The starting design is a 65-residue minibinder modelled against a YgjP-like metallopeptidase domain-containing protein from Candidatus Shapirobacteria. All structures and binding changes here are computed from predicted interfaces, not measured.

Target sequence: MEKFKVVVLKSENILGWRLKIVDNKTVEIRAGLFTDWRKVIKEKKDWIEKRLKKMPEIKKINELDKLVILGEEYKVNITMGKNDSLNIFEDKKEIYVRSKRLTEKYLKKLIDKKMRPMALKIIREEVNRLAATHKIRVGSIKIKNQKTRFGSCSSRGNLNFNWQIILFPNDKFEHVILHELTHILVKNHSRGFWEKLKEMDSNCVQNNRWLKREGAKKFIV

Starting design: QVDPNSALGKLFDSLIAEALKIARSDFSVEEATRAVEAFQDYLGALLTPEQMEQLKEYARRKAAQ

The two are predicted to dock like this:
């Protein structure tokens, strides 16, 4: 009655074993042929389960059936076809992805490429609204691939964002934008930075904590 | 404890050789899983629990050389 899948691989160390957590459902054991791997899994069950819980949830991109954008749920329809396209029907709350290939890598590149223009429009509108509210002058606003952070601000006030922040809850999406706007006023993460950000976002501590724990888990590409 | 020149020692040498052959084979993941399980089932049918422990100790001593 295992909560997880075990993948058994062979090892030239015929008495040895090694465990690897592959994803949030799967452990791999590389075991020598004289090693009782079932006994090892049983003895290490608690350790395995703790590690699995820390892993991001697996979602294969071709199984994506819904997406939340600006708090609105869209049904996602992915089909194979002769030409690549991604169409968003706001009135129906539907997204249609047509792709020449349904492999993980190909689909991720297609979705990434096709979503960027709409995401940029959404991000620019919110940046301009919040900047006007807080009387902050902004330079350029661009999309960049930033896997380790959600946005950045240059010394000249030019802002860059990971487009996938539009997949966040609205208050977290706004917090990312306010964080980068605050950098125009305060360049480092000093006490002055956080005091200013808290003035703009009354839930700053909670939102920052959520982004640290949950933000990257919302990314689909 | 098991004498390498005894019948049991020769059997153990053949089992170690077969295990290494399987370990070094170019198997897919599915093939490797089946091969590991099949070989371990074979050992369980061939050897008593005491002999299995003797095999492990014998293999450990050979690896230390």
């Amino acid at each position: 009655m295992e909560k997880f899948k075990v993948v058994v691989l062979k090892s030239e160390n015929i008495l040895g074993w090694r465990l690897k957590i592959v994803d949030n459902k799967t452990v791999e054991i590389r075991a020598g042929l004289f090693t009782d791997w079932r006994k090892v899994i049983k003895e290490k069950k608690d350790w395995i389960e703790k590690r699995l819980k820390k892993m991001p949830e697996i979602k294969k991109i071709n199984e994506l059936d819904k997406l939340v954008i600006l708090g609105e749920e869209y049904k996602v329809n992915i089909t194979m076809g002769k030409n690549d396209s991604l169409n968003i029907f706001e009135d129906k709350k539907e997204i249609y992805v047509r792709s020449k290939r349904l492999t993980e890598k190909y689909l991720k590149k297609l979705i990434d490429k096709k979503m960027r223009p709409m995401a940029l429009k959404i991000i620019r509108e919110e940046v301009n609204r919040l900047a006007a509210t807080h009387k902050i002058r902004v330079g350029s606003i661009k999309i960049k691939n930033q896997k380790t952070r959600f946005g950045s601000c240059s010394s000249r006030g030019n802002l860059n964002f990971n487009w996938q922040i539009i997949l966040f809850p609205n208050d977290k999406f706004e917090h990312v934008i306010l964080h980068e706007l605050t950098h125009i006023l305060v360049k480092n993460h000093s006490r002055g930075f956080w005091e200013k950000l808290k003035e703009m976002d009354s839930n700053c501590v909670q939102n920052n904590r959520w982004l640290k724990r949950e933000g990257a888990k919302k990314f689909i590409v | 404890q098991v004498d390498p020149n005894s019948a049991l020692g020769k059997l153990f040498d053949s089992l170690i050789a077969e295990a290494l052959k399987i370990a070094r084979s170019d198997f897919s993941v599915e093939e490797a899983t089946r091969a590991v399980e099949a070989f371990q089932d074979y050992l369980g049918a061939l050897l008593t629990p005491e002999q299995m422990e003797q095999l492990k100790e014998y293999a450990r001593r050979k690896a230390a050389q």

The binder's three helices gather around the target's loop residues Leu33 and Phe34. Helix 1 also reaches the target's Glu12 and Ile14, helix 3 its Leu15, and helix 2 lies along the strand from Val8 to Lys10. Each mutant is compared with the parent sequence, the best design up to that point. Swaps always refer to the binder.

## Valine 36 to isoleucine

Val36, in helix 2, packs against the target's Val8, Lys10 and Leu33. It seems from the prediction that the isoleucine mutant binds about as strongly as the parent sequence. Ile36 keeps Lys10 and Leu33 but loses Val8, while the binder's Glu37 picks up the target's Arg38. The extra carbon appears tolerated without adding anything, so valine stays.

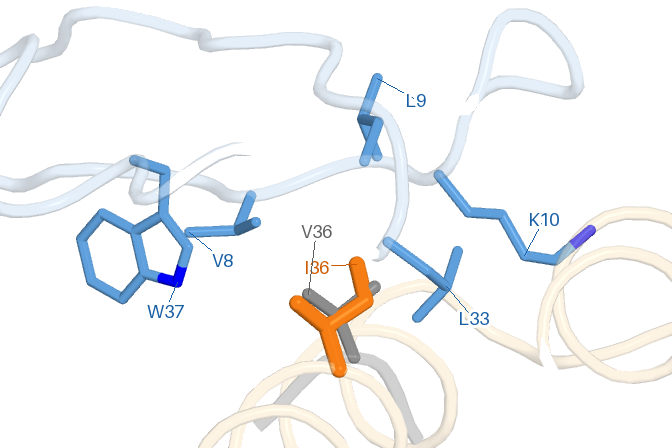
Valine 36 (gray) to isoleucine (orange), with the target's Val8, Lys10, Leu33 and nearby residues in blue. The close-ups each come from a single predicted structure, whose polar contacts are dashed; the text follows the consensus of the predictions, so the two can differ.

## Leucine 43 to phenylalanine

Leu43, also in helix 2, rests on the target's Phe34. The predicted consequence of phenylalanine is a loss of binding. No reliable pose emerges, so there are no new contacts to read, but a rigid ring may crowd the side chains already surrounding Phe34. Leucine stays.

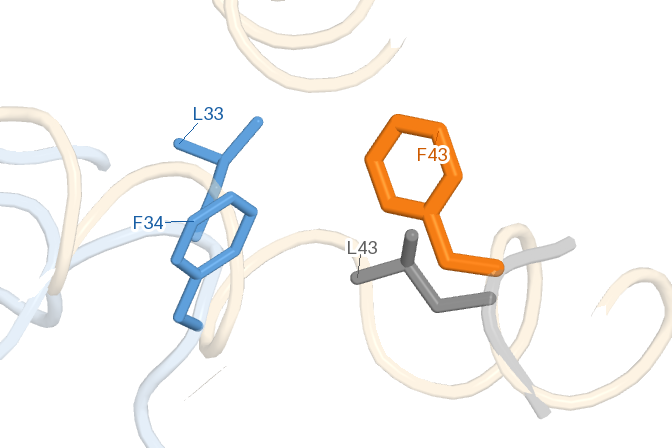
Leucine 43 to phenylalanine, overlaid on the parent pose near the target's Leu33 and Phe34.

## Leucine 55 to phenylalanine

Leu55 meets the target's Phe34 from helix 3. With phenylalanine here, predicted binding comes out weaker than for the parent sequence. Again the complex cannot be placed with confidence. Leucine, which is kept, plausibly fits around the target's ring better than another aromatic does.

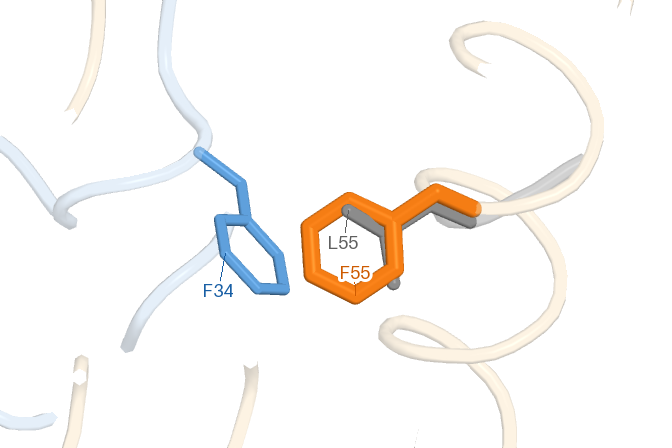
Leucine 55 to phenylalanine, overlaid on the parent pose beside the target's Phe34.

## Leucine 15 to isoleucine, alanine 23 to asparagine

In helix 1, the binder's Leu15 only grazes the target's Phe34, while Ala23 packs on the target's Glu12 and makes a backbone hydrogen bond to Lys10. This mutant is predicted to bind less strongly and has no dependable pose. Asparagine may be too large for so close an approach, but either swap could be responsible. Both are dropped.

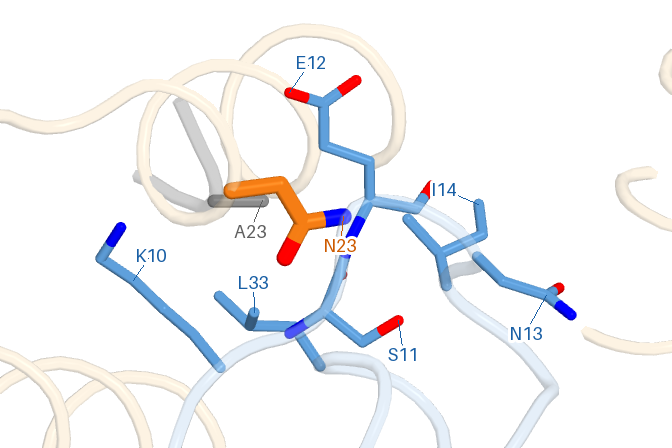
Alanine 23 to asparagine, overlaid on the parent pose by the target's Lys10 to Ile14 and Leu33.

## Valine 36 to leucine

Val36 again starts against the target's Val8, Lys10 and Leu33. Leucine makes essentially no difference to predicted binding. It retains only Leu33; elsewhere, the binder's Ala19 gains the target's Ile14, and Arg24 loses its packing and salt bridge with the target's Glu12. The position seems to accept several aliphatic shapes, and valine remains.

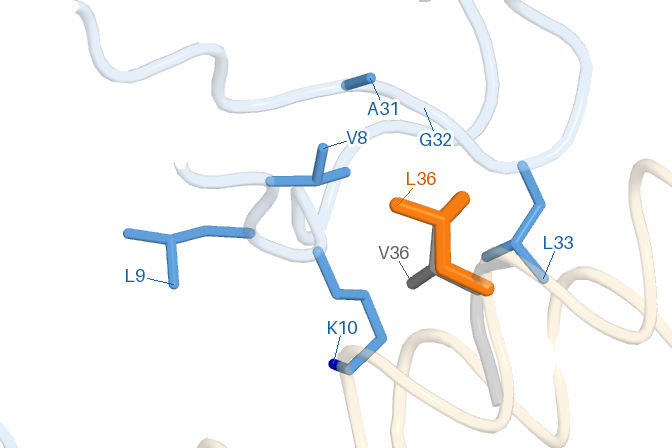
Valine 36 to leucine near the target's Val8, Lys10 and Leu33, with the parent binder overlaid on the new pose.

## Threonine 33 to valine, glutamate 37 to tryptophan

The binder's Thr33 hydrogen-bonds to the backbone of the target's Val8, and Glu37 packs on the target's Trp37. With both swaps, computed binding comes out weaker, and the pose is uncertain. Valine resembles threonine in shape but has no hydroxyl, while tryptophan adds considerable bulk. Either could hurt, and neither is kept.

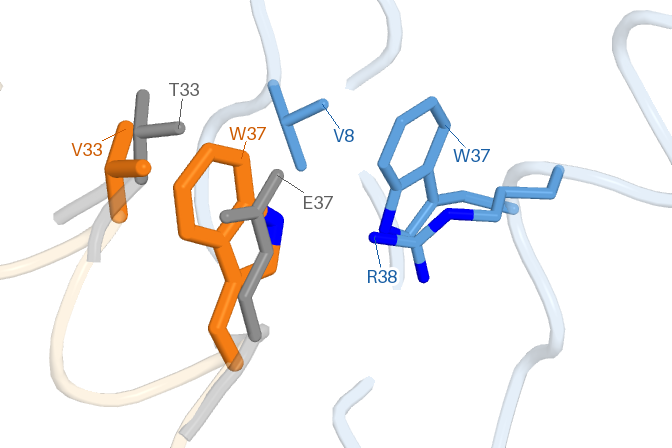
Threonine 33 to valine and glutamate 37 to tryptophan, with the target's Val8, Trp37 and Arg38.

## Alanine 32 to serine

Ala32, in helix 2, touches the target's Lys10. The serine mutant is predicted to bind more strongly than the parent sequence. Ser32 packs on the target's Leu9 and hydrogen-bonds to the backbone of Lys10. The binder's Ala19 and Lys56 also gain the target's Ile14 and Phe34, respectively, while Arg24 lets go of Glu12. The likely benefit is a small hydroxyl satisfying an exposed backbone group on the strand. This mutant becomes the parent sequence.

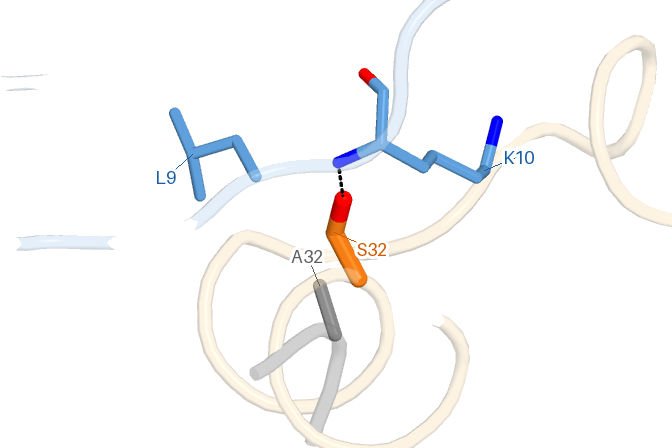
Alanine 32 to serine, beside the target's Leu9 and Lys10.

## Serine 32 to alanine, arginine 34 to glutamate

Ser32 holds the target's Leu9 and Lys10 backbone, whereas the binder's Arg34 has no persistent target contact. The computed effect of the pair is a loss. Ala32 returns to simple packing on Lys10, the gains at Ala19 and Lys56 vanish, and Glu34 finds no steady partner. The missing hydrogen bond is the likeliest cause, although the charge reversal could contribute. The parent sequence stands.

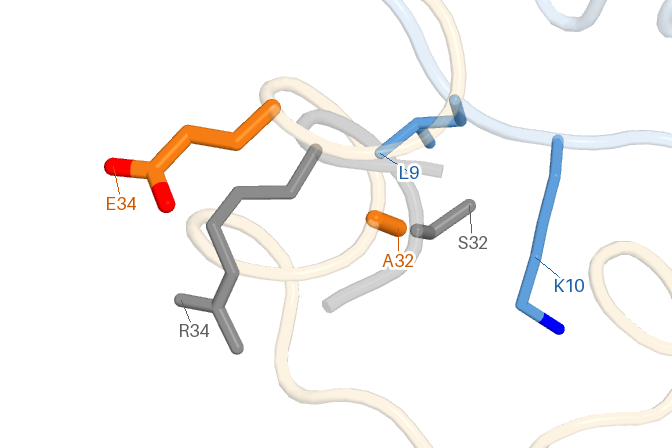
Serine 32 to alanine and arginine 34 to glutamate, with the target's Leu9 and Lys10.

## Phenylalanine 27 to tyrosine, arginine 60 to tyrosine

Phe27, in the loop after helix 1, lies on the target's Lys10, and Arg60 in helix 3 lies on the target's Leu15. With both tyrosines, predicted binding comes out about equal to the parent's. Each keeps its predecessor's partner, suggesting that these contacts mainly need carbon surface. Neither swap is adopted.

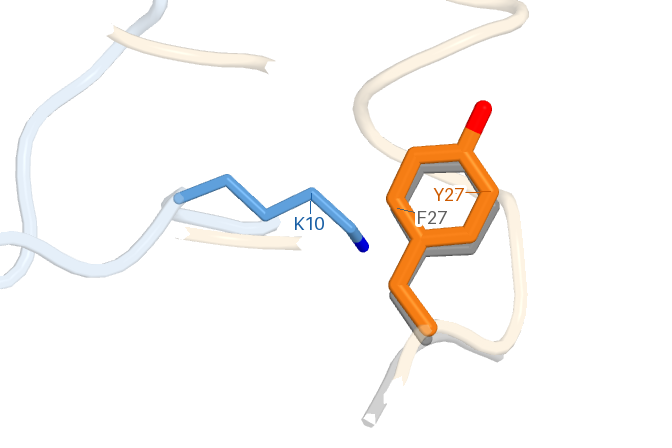
Phenylalanine 27 to tyrosine, next to the target's Lys10.

## Alanine 35 to proline

Ala35 sits within helix 2 and just brushes the target's Leu33. The proline mutant is expected to bind far less strongly, and no trustworthy pose is found. Proline lacks the backbone NH that a helix needs, so it probably distorts the segment carrying much of the interface. Alanine stays.

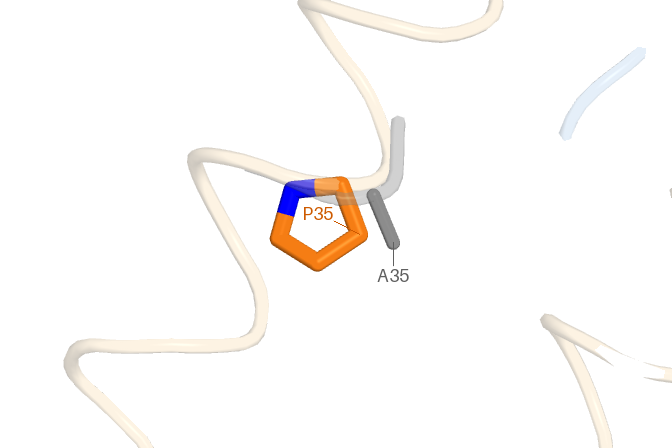
Alanine 35 to proline, with no target residue near enough to draw.

## Valine 29 to arginine

Val29, early in helix 2, packs on the target's Leu9. The predicted consequence of arginine is a gain in binding. Arg29 keeps that packing and adds a salt bridge to the target's Glu28, which apparently outweighs the nearby like charge of the target's Arg30. A long carbon stem with a charged tip suits this mixed surface. Arg29 joins Ser32 in the parent sequence.

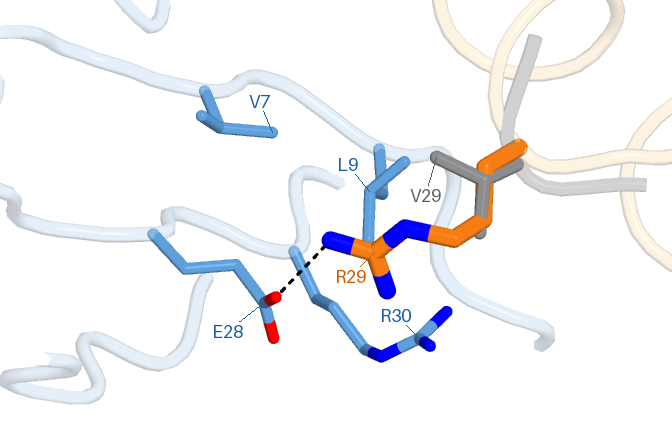
Valine 29 to arginine, among the target's Val7, Leu9, Glu28 and Arg30.

## Serine 32 to alanine, valine 36 to isoleucine

Ser32 engages the target's Leu9 and Lys10 backbone, and Val36 its Val8, Lys10 and Leu33. With these swaps, modelled binding comes out far weaker. Ala32 loses the hydrogen bond and Ile36 loses Val8; a new salt bridge from the binder's Glu37 to the target's Arg38 does not compensate. Isoleucine alone was neutral in an earlier parent, so suspicion falls on removing serine, though the swaps may compound each other. Both are discarded.

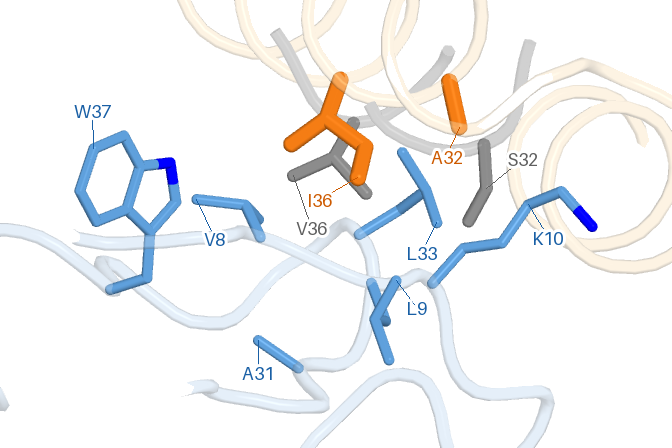
Serine 32 to alanine and valine 36 to isoleucine, near the target's Val8 to Lys10, Leu33 and Trp37.

## Arginine 29 to glycine

Arg29 packs on the target's Leu9 and pairs with Glu28, close to Arg30. The glycine mutant seems, by prediction, to bind less strongly. It hardly reaches Leu9, the salt bridge is gone, and the binder's Val36 loses the target's Leu33. Escaping the like charge apparently cannot repay those losses, and glycine may also loosen the helix. Arginine stays.

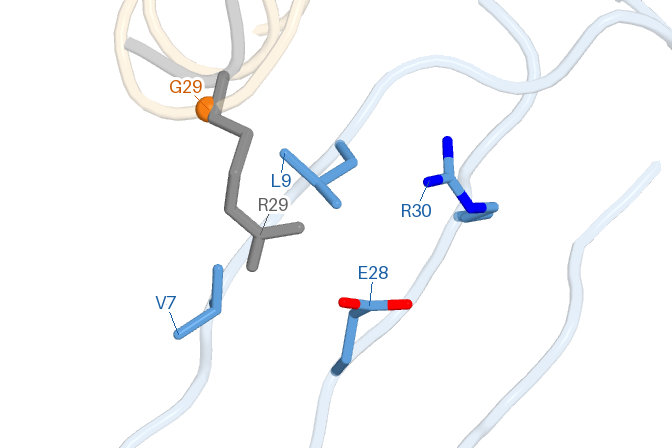
Arginine 29 to glycine, with the target's Val7, Leu9, Glu28 and Arg30.

## Serine 25 to threonine, serine 32 to valine

The loop residue Ser25 makes a backbone hydrogen bond to the target's Lys10, and Ser32 bonds to that lysine's backbone and touches Leu9. The computed result is a large loss of binding. Thr25 preserves its bond, whereas Val32 only packs on Leu9 and Lys10, and the binder's Arg29 slips off Leu9. This fits a need for a small hydroxyl at 32, though threonine cannot be cleared. Both serines remain.

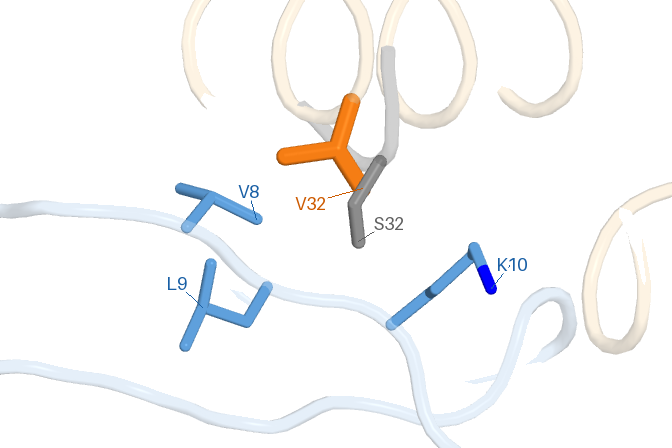
Serine 32 to valine, against the target's Val8, Leu9 and Lys10.

## Arginine 29 to phenylalanine

Arg29 spans the target's Leu9 and Glu28, with Arg30 nearby. With phenylalanine, predicted binding comes out far weaker, and no credible pose forms. The ring cannot pair with Glu28, but neither can valine or glycine, which both gave poses, so its rigid bulk probably fits poorly too. Arginine is retained.

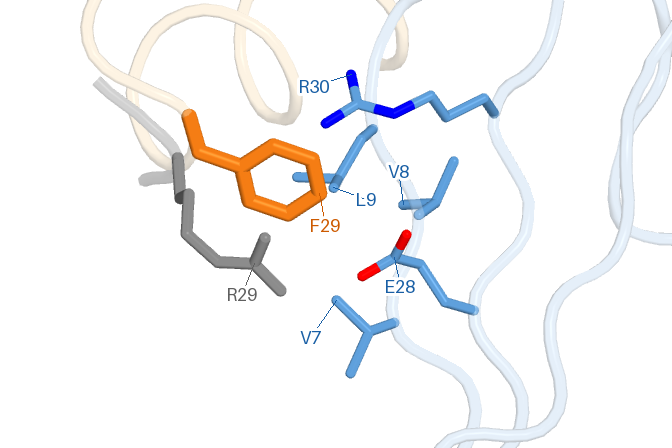
Arginine 29 to phenylalanine, overlaid on the parent pose near the target's Val7 to Leu9, Glu28 and Arg30.

## Threonine 33 to tyrosine, lysine 56 to isoleucine

Thr33 bonds to the backbone of the target's Val8, while Lys56 in helix 3 packs on the target's Leu15 and Phe34. This mutant is predicted to bind less strongly. Tyr33 touches Val8 without the hydrogen bond, and the shorter Ile56 scarcely reaches either partner. Each change could explain the decline, and neither is carried forward.

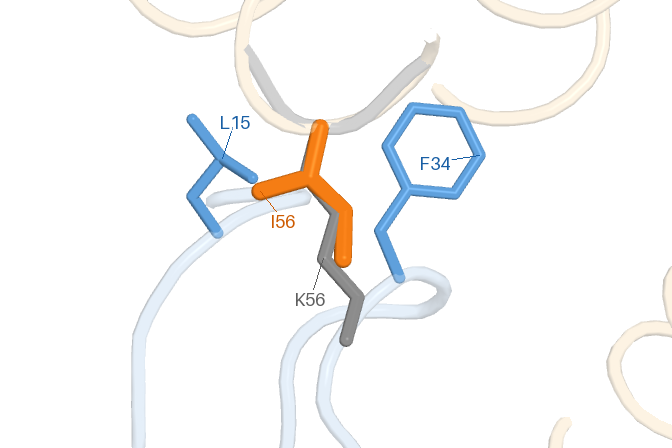
Lysine 56 to isoleucine by the target's Leu15 and Phe34, with the parent binder overlaid on the new pose.

## Glutamate 37 to leucine, lysine 56 to arginine

In this parent, Glu37 only skims the target's Val8, Trp37 and Arg38, and Lys56 packs on the target's Leu15 and Phe34. The predicted consequence of the pair is a gain. Leu37 settles onto Trp37, and Arg56 keeps Leu15 while hydrogen-bonding to the Phe34 backbone, although the binder's Ala19 loses the target's Ile14. Leucine offers the indole a nonpolar partner, and arginine offers reach and hydrogen-bond donors, but their contributions cannot be separated. Both are kept.

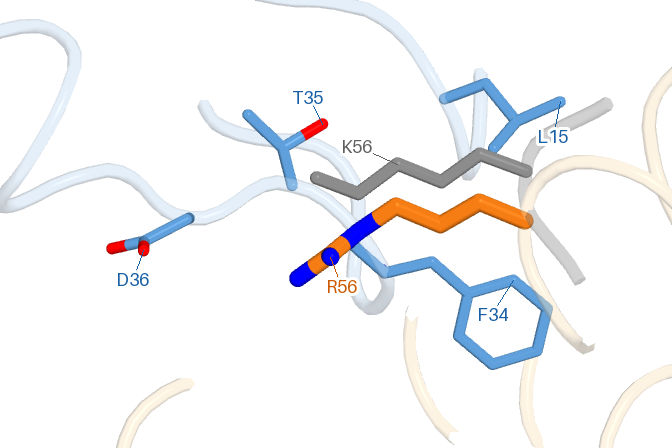
Lysine 56 to arginine, beside the target's Leu15 and Phe34 to Asp36.

## What the target wants

The best design overall carries Arg29, Ser32, Leu37 and Arg56. It has a confidently modelled interface and is predicted to bind far more strongly than the start.

Final design: QVDPNSALGKLFDSLIAEALKIARSDFSREESTRAVLAFQDYLGALLTPEQMEQLREYARRKAAQ

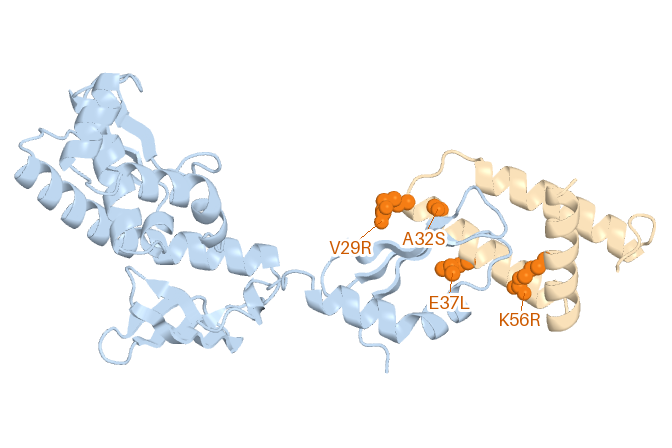
The final complex, with the target pale blue, the binder pale orange and the changed side chains as orange spheres.

The predictions favor a nonpolar cradle for the target's Leu33 and Phe34, built from binder positions including 16, 19, 22, 36, 39, 43, 52, 55 and 59. Leucine is preferred to phenylalanine at 43 and 55, while 36 accepts valine, isoleucine or leucine.

Around that cradle, they favor hydrogen bonds to the target's backbone. The best-supported need is a small hydroxyl at 32, bonding to Lys10. Thr33 bonds to Val8 and Gln40 to the loop from Gly32 to Thr35, though neither was tested alone. At the margins, the predictions favor arginine at 29, reaching across the target's Leu9 to Glu28, and the combination of leucine at 37 with arginine at 56.

They argue against proline within helix 2, glycine or phenylalanine at 29, and removing the hydroxyl at 32.